# Designing a minibinder against cytochrome b5

The target is the heme-binding domain of rabbit cytochrome b5, a small electron carrier. The binding site combines helices, loops and a little strand, with leucine and phenylalanine side chains alongside polar and acidic ones.

The target sequence is: VKYYTLEEIKKHNHSKSTWLILHHKVYDLTKFLEEHPGGEEVLREQAGGDATENFEDVGHSTDARELSKTFIIGELH

The starting minibinder, 91 residues long, is: SERELARAAIKLLVEDLEILLERKDFSGDEDLRRIIEDAIAKFKEFLEKGDFDLEKVKEDFKDFFREIYERFPSRESDFRFIYTFAKAAAQ

Predicted starting complex, target first:
Amino acid sequence: VKYYTLEEIKKHNHSKSTWLILHHKVYDLTKFLEEHPGGEEVLREQAGGDATENFEDVGHSTDARELSKTFIIGELH
Amino acid sequence: SERELARAAIKLLVEDLEILLERKDFSGDEDLRRIIEDAIAKFKEFLEKGDFDLEKVKEDFKDFFREIYERFPSRESDFRFIYTFAKAAAQ
């Protein structure tokens, strides 16, 4: 298991590298957000951090949660 | 096939949008609720047709999220992963 610090993860907040934390696991979403309709400014404000609370408030389907597992690249240190 | 991947993406999108409507409070944002409900209906219609227009589906997908981000920027976080997972399912 690869471990990443918050400082490392925070740098990944732009269209060329977009990471997020859900339940202490680090997700690489870069490929799917290269052409984000909200633009790179939105990514810089919303990526590179812990999104767990918001993710769970929205709920997301079982299918979405299973799909998300394929984007895990490591864990938060 | 690209069409079958798009079908999977639309199905996932609709599932997550329905859960969003169930989980979040839209009082004060009735226009947003209506936009989401209309999008769900439109995307379900594509699923029912079977032989849907792939380019039209892609256009409608982009237009929906663009409208959300332009008109309801404070709600971006509610749609962030919904957008992401639908994109992922299409690939």
């Amino acid at each position: 298991v690869k471990y990443y610090t918050l400082e490392e993860i925070k740098k990944h907040n732009h269209s060329k590298s977009t990471w997020l934390i859900l339940h202490h696991k680090v997700y690489d979403l870069t490929k799917f957000l290269e052409e984000h309709p909200g633009g790179e400014e939105v990514l810089r404000e919303q990526a590179g951090g812990d999104a767990t609370e918001n993710f769970e408030d929205v709920g997301h389907s079982t299918d979405a949660r299973e799909l998300s597992k394929t984007f895990i690249i490591g864990e938060l240190h | 096939s690209e069409r079958e991947l798009a079908r999977a993406a639309i199905k996932l999108l609709v599932e997550d949008l329905e859960i969003l409507l169930e989980r979040k409070d839209f009082s004060g944002d009735e226009d947003l609720r209506r936009i989401i409900e209309d999008a769900i209906a439109k995307f379900k219609e594509f699923l029912e047709k079977g032989d849907f227009d792939l380019e039209k589906v892609k256009e409608d997908f982009k237009d929906f999220f663009r409208e959300i981000y332009e008109r309801f920027p404070s709600r971006e976080s509610d749609f962030r992963f919904i957008y992401t997972f639908a994109k992922a399912a299409a690939q």

All structures and binding effects here are computed, and none has been measured in an experiment.

1. What does I19T do in the binder's first helix? Ile19 lies against the target loop of Gly59, His60 and Ser61. The design ranks lower, so the starting sequence remains the working design. Threonine still touches Gly59 and His60 but loses Ser61, which suggests that the smaller, more polar side chain covers this loop less well.

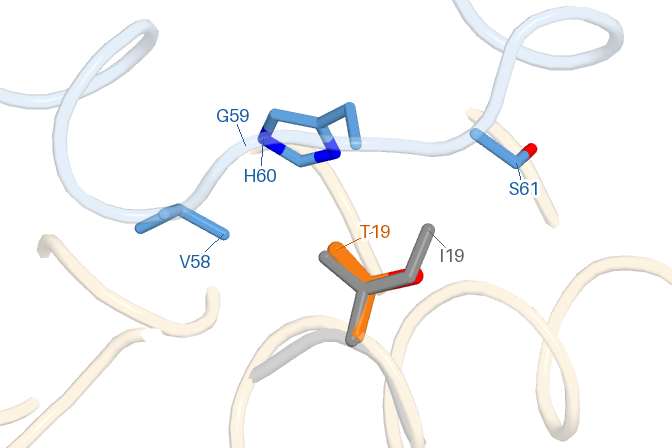
I19T beside target Gly59, His60 and Ser61, with the old side chain in gray, the new one in orange and target residues in blue. The close-ups each come from a single predicted structure, whose polar contacts are dashed; the discussion ignores those that don't recur across predictions.

2. How does R80F fare in helix 4? Arg80 touches the target's Gln46 and hydrogen-bonds to it. Predicted binding is far stronger, and this becomes the working design. Phe80 gives up the hydrogen bond but stays against Gln46 and reaches target Leu20, Leu33, Val42 and Leu43. An aromatic ring probably suits this hydrophobic patch much better than a charged group does.

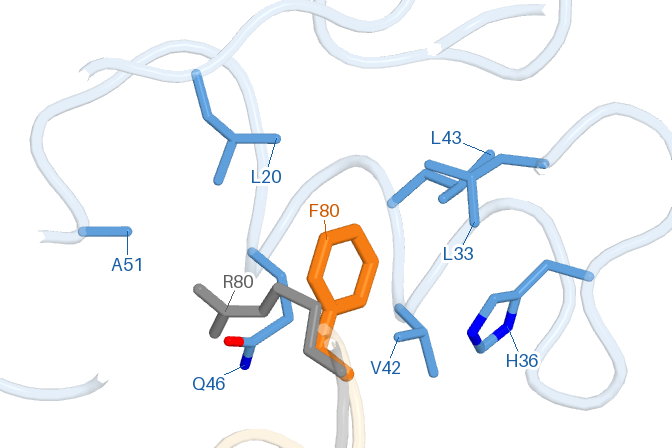
R80F with target Leu20, Leu33, Val42, Leu43 and Gln46.

3. What happens with S77Y, about a turn away? Ser77 hydrogen-bonds to the target's Asn54. The substitution is predicted to be very damaging and is dropped. Tyr77 touches target Glu45, Gln46 and Asn54, and its hydrogen bond goes to Glu45 instead. Some helix 1 contacts disappear, so the bulky ring may shift how the binder sits.

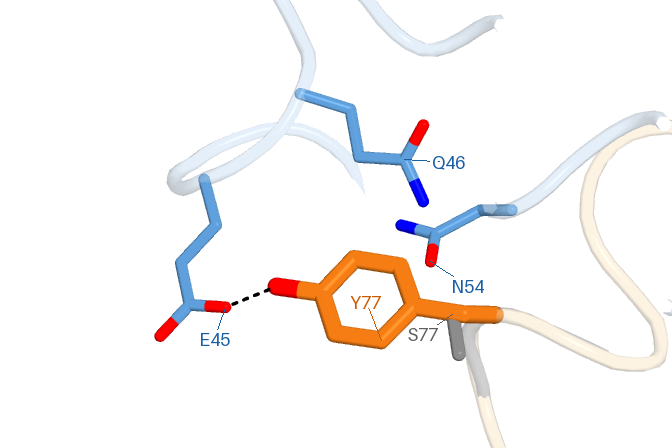
S77Y with target Glu45, Gln46 and Asn54.

4. Does side-chain branching matter in L12I? Leu12, in helix 1, rests against target Asp63 and Ala64. The design ranks about the same, and leucine stays. Ile12 keeps only the Asp63 contact, so the exact fit against Ala64 seems to matter little.

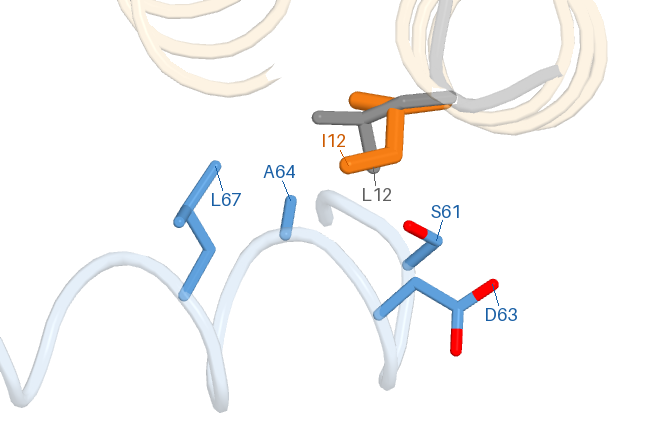
L12I near target Asp63 and Ala64.

5. What is the effect of T84I in helix 4? Thr84 sits against target Leu29, Phe32 and Leu33. Predicted binding is slightly weaker, so threonine is retained. Isoleucine meets the same hydrophobic residues, and these contacts do not explain the small setback.

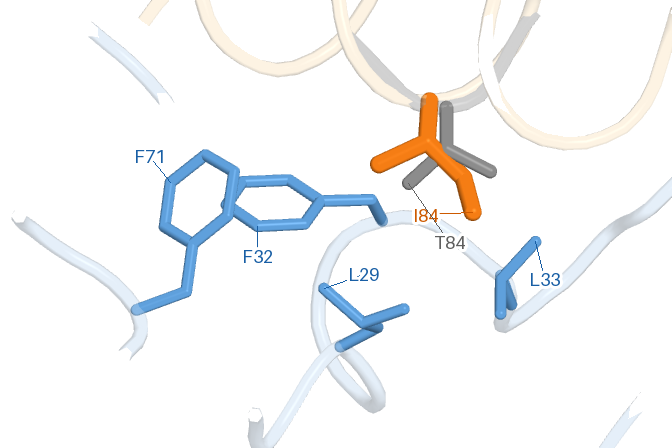
T84I with target Leu29, Phe32 and Leu33.

6. How does the binder's tail respond to Q91M? Gln91 touches the target's Phe32. The substitution is predicted to be tolerated, with no real gain, and is not kept. Methionine touches the same ring, and extra hydrophobicity apparently counts for little at the end of the chain.

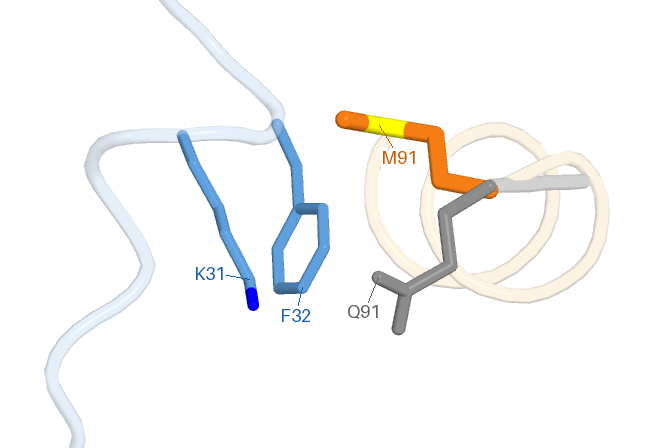
Q91M beside target Lys31 and Phe32.

7. What comes of L20M in helix 1? The binder's Leu20 contacts the target's Val58. The ranking hardly moves, and the working design is unchanged. Met20 also reaches Val58, so one hydrophobic side chain seems to stand in for the other.

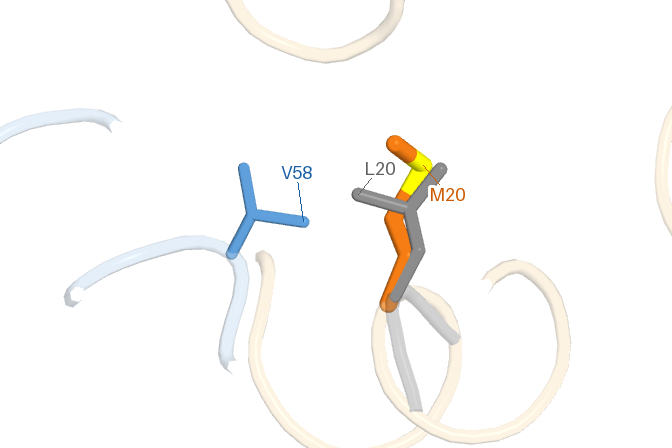
Binder substitution L20M beside target Val58.

8. What does D16S do to the same helix? Asp16 lies against the target's His60 and hydrogen-bonds to His60 and Ser61, including the Ser61 backbone. The design ranks far lower and is set aside. Ser16 loses all of these contacts and bonds to the backbone of target Val58 instead, while binder Leu12 loses touch with target Asp63 and Ala64. A short hydroxyl side chain probably cannot replace the carboxylate as an anchor on this loop.

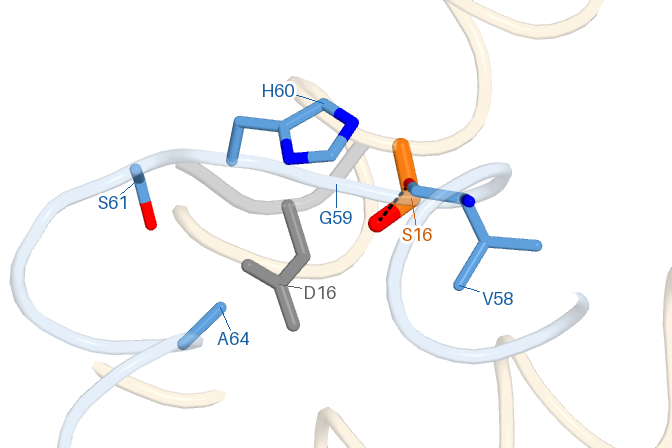
D16S with target Val58, His60 and Ser61.

9. How does Y69F play out in helix 3? Tyr69 hydrogen-bonds to the target's His36 and lies across His36, Pro37, Gly38 and Val42. The design ranks slightly higher, and Phe69 joins Phe80 in the working design. The ring covers the same residues without the hydrogen bond, suggesting that the ring is the useful part and the hydroxyl is dispensable.

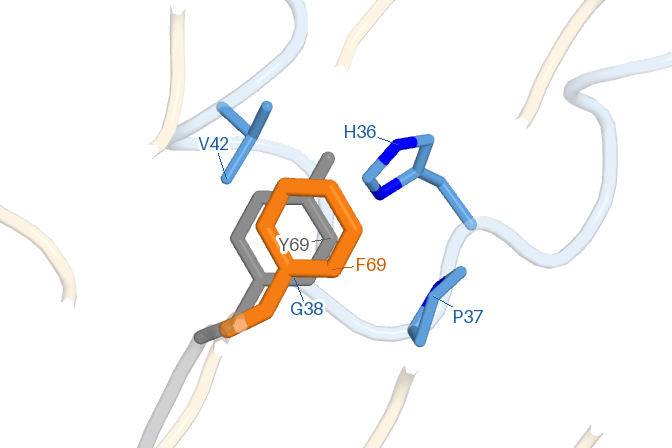
Y69F with target His36, Pro37, Gly38 and Val42.

10. What follows from E76S in helix 4? Glu76 touches target Val42 and Gln46, hydrogen-bonds to Gln46, and sits near the like charge of Glu45. Predicted binding is essentially unchanged, so glutamate stays. Ser76 only grazes Val42 and Gln46. Relief from charge repulsion may be offset by the lost contacts.

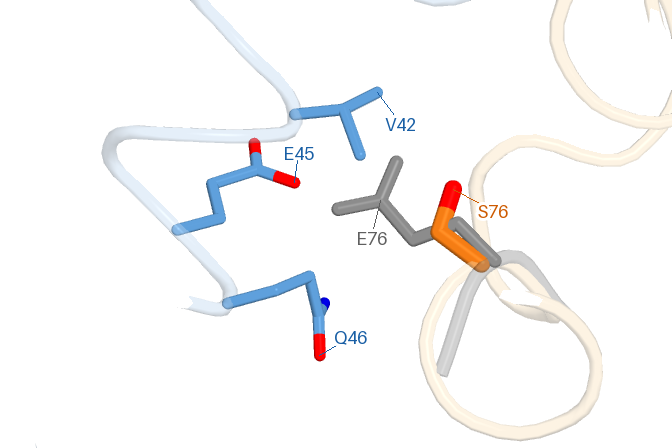
E76S near target Val42, Glu45 and Gln46.

11. Does size matter in L20V? The binder's Leu20 still rests on the target's Val58. The substitution is predicted to be tolerated but brings no advantage, and it is not adopted. Valine keeps the Val58 contact, as methionine does, so this position appears indifferent among the hydrophobic shapes tried.

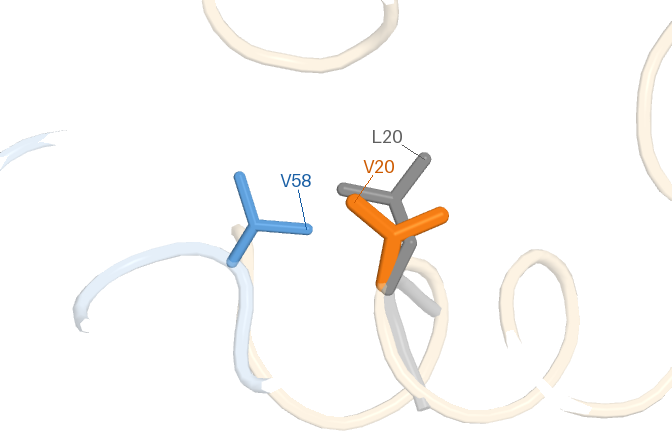
Binder substitution L20V beside target Val58.

12. What happens when T84V swaps a hydroxyl for a methyl group? Thr84 contacts target Leu29, Phe32 and Leu33. The design ranks lower, and threonine again stays. Val84 has the same neighbors and nearly the same shape. Since isoleucine also falls short, the hydroxyl may be useful, although it makes no modelled hydrogen bond to the target and the contacts leave the cause open.

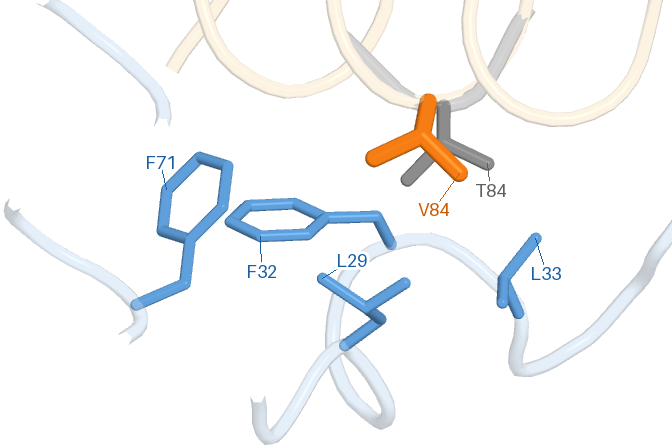
T84V with target Leu29, Phe32 and Leu33.

13. How does D16E affect the contact between helix 1 and the target? Asp16 touches the target's His60 and hydrogen-bonds to His60 and Ser61. The substitution is predicted to be advantageous and enters the working design. Glu16 keeps the same bonds, including the one to the Ser61 backbone. Elsewhere, binder Phe85 gains contact with target His60 and binder Ala88 with target Leu67, while some helix 1 contacts are lost. The longer side chain may preserve the anchor while letting helix 4 settle more closely.

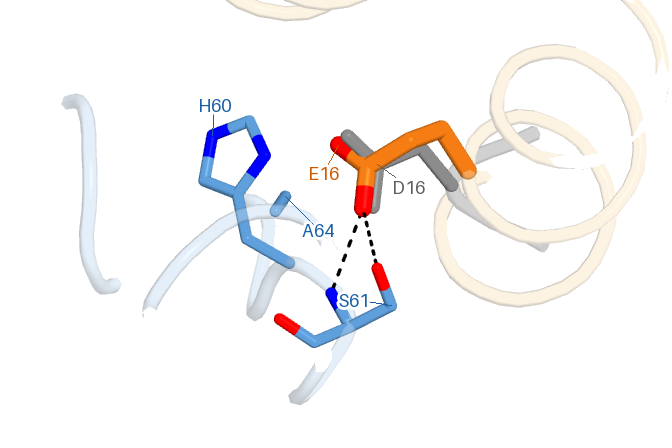
D16E with target His60, Ser61 and Ala64.

14. What does a larger ring do in F85W? Phe85, in helix 4, sits among target Phe55, His60, Ala64, Ser68 and Phe71. The design ranks about level with the working design, which keeps phenylalanine. Trp85 gains target Leu29 and loses His60, apparently an even trade in a pocket with room for either ring.

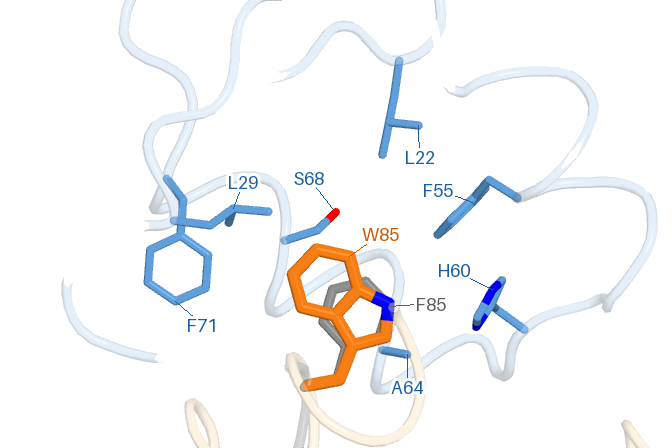
F85W with target Leu29, Phe55, His60, Ala64, Ser68 and Phe71.

15. What difference does a positive charge make in S77K? In the working design, Ser77 simply touches the target's Asn54. Predicted binding is about the same, and serine is retained. Lys77 also touches Asn54 and forms no salt bridge to the target. Length alone therefore seems not to be the trouble with tyrosine here, since flexible lysine may adapt where a rigid ring cannot.

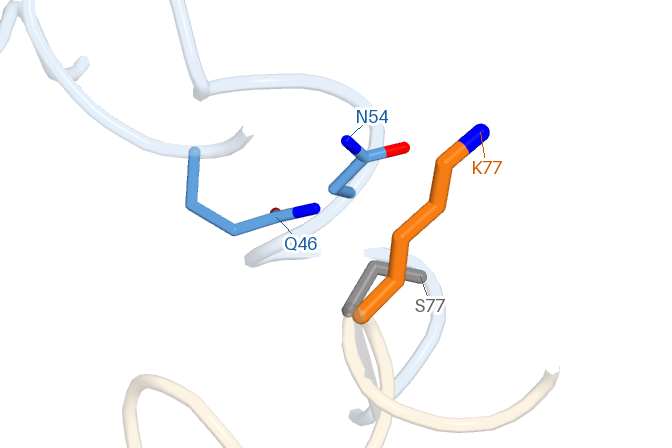
S77K near target Gln46 and Asn54.

The best design carries R80F, Y69F and D16E. It ranks far higher than the start, and its interface is predicted with confidence.

Its sequence is: SERELARAAIKLLVEELEILLERKDFSGDEDLRRIIEDAIAKFKEFLEKGDFDLEKVKEDFKDFFREIFERFPSRESDFFFIYTFAKAAAQ

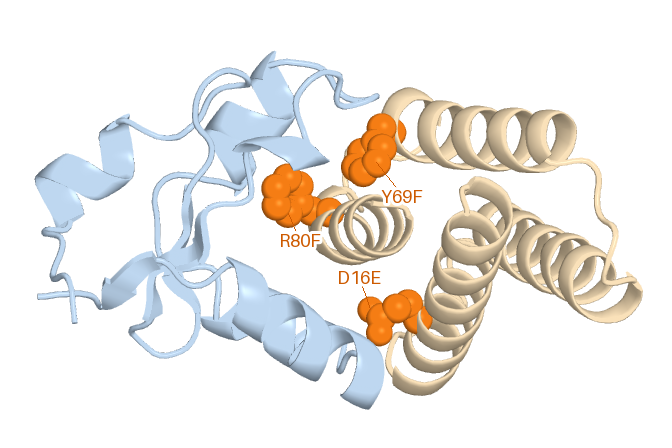
The final complex, with the target in pale blue, the binder in pale orange, and the side chains from D16E, Y69F and R80F as orange spheres.

The predictions favor a binder that lays aromatic rings from helix 4 against the target's hydrophobic surface. Phenylalanine at binder position 80 gives the largest gain, reaching target Leu20, Leu33, Val42 and Leu43. Binder Phe81, Tyr83 and Ala88 extend this face, though they are never varied, and position 85 accepts phenylalanine or tryptophan. In helix 3, position 69 covers the target loop around Pro37, with phenylalanine slightly ahead of tyrosine.

They also favor a carboxylate at binder position 16 to hydrogen-bond with target His60 and Ser61, preferably glutamate, along with isoleucine at 19 and threonine at 84. Binder positions 12, 20, 76 and 91 tolerate the substitutions tried, and 77 takes serine or lysine. The choices to avoid are serine at 16 and tyrosine at 77 above all, then threonine at 19 and valine at 84, and more mildly isoleucine at 84.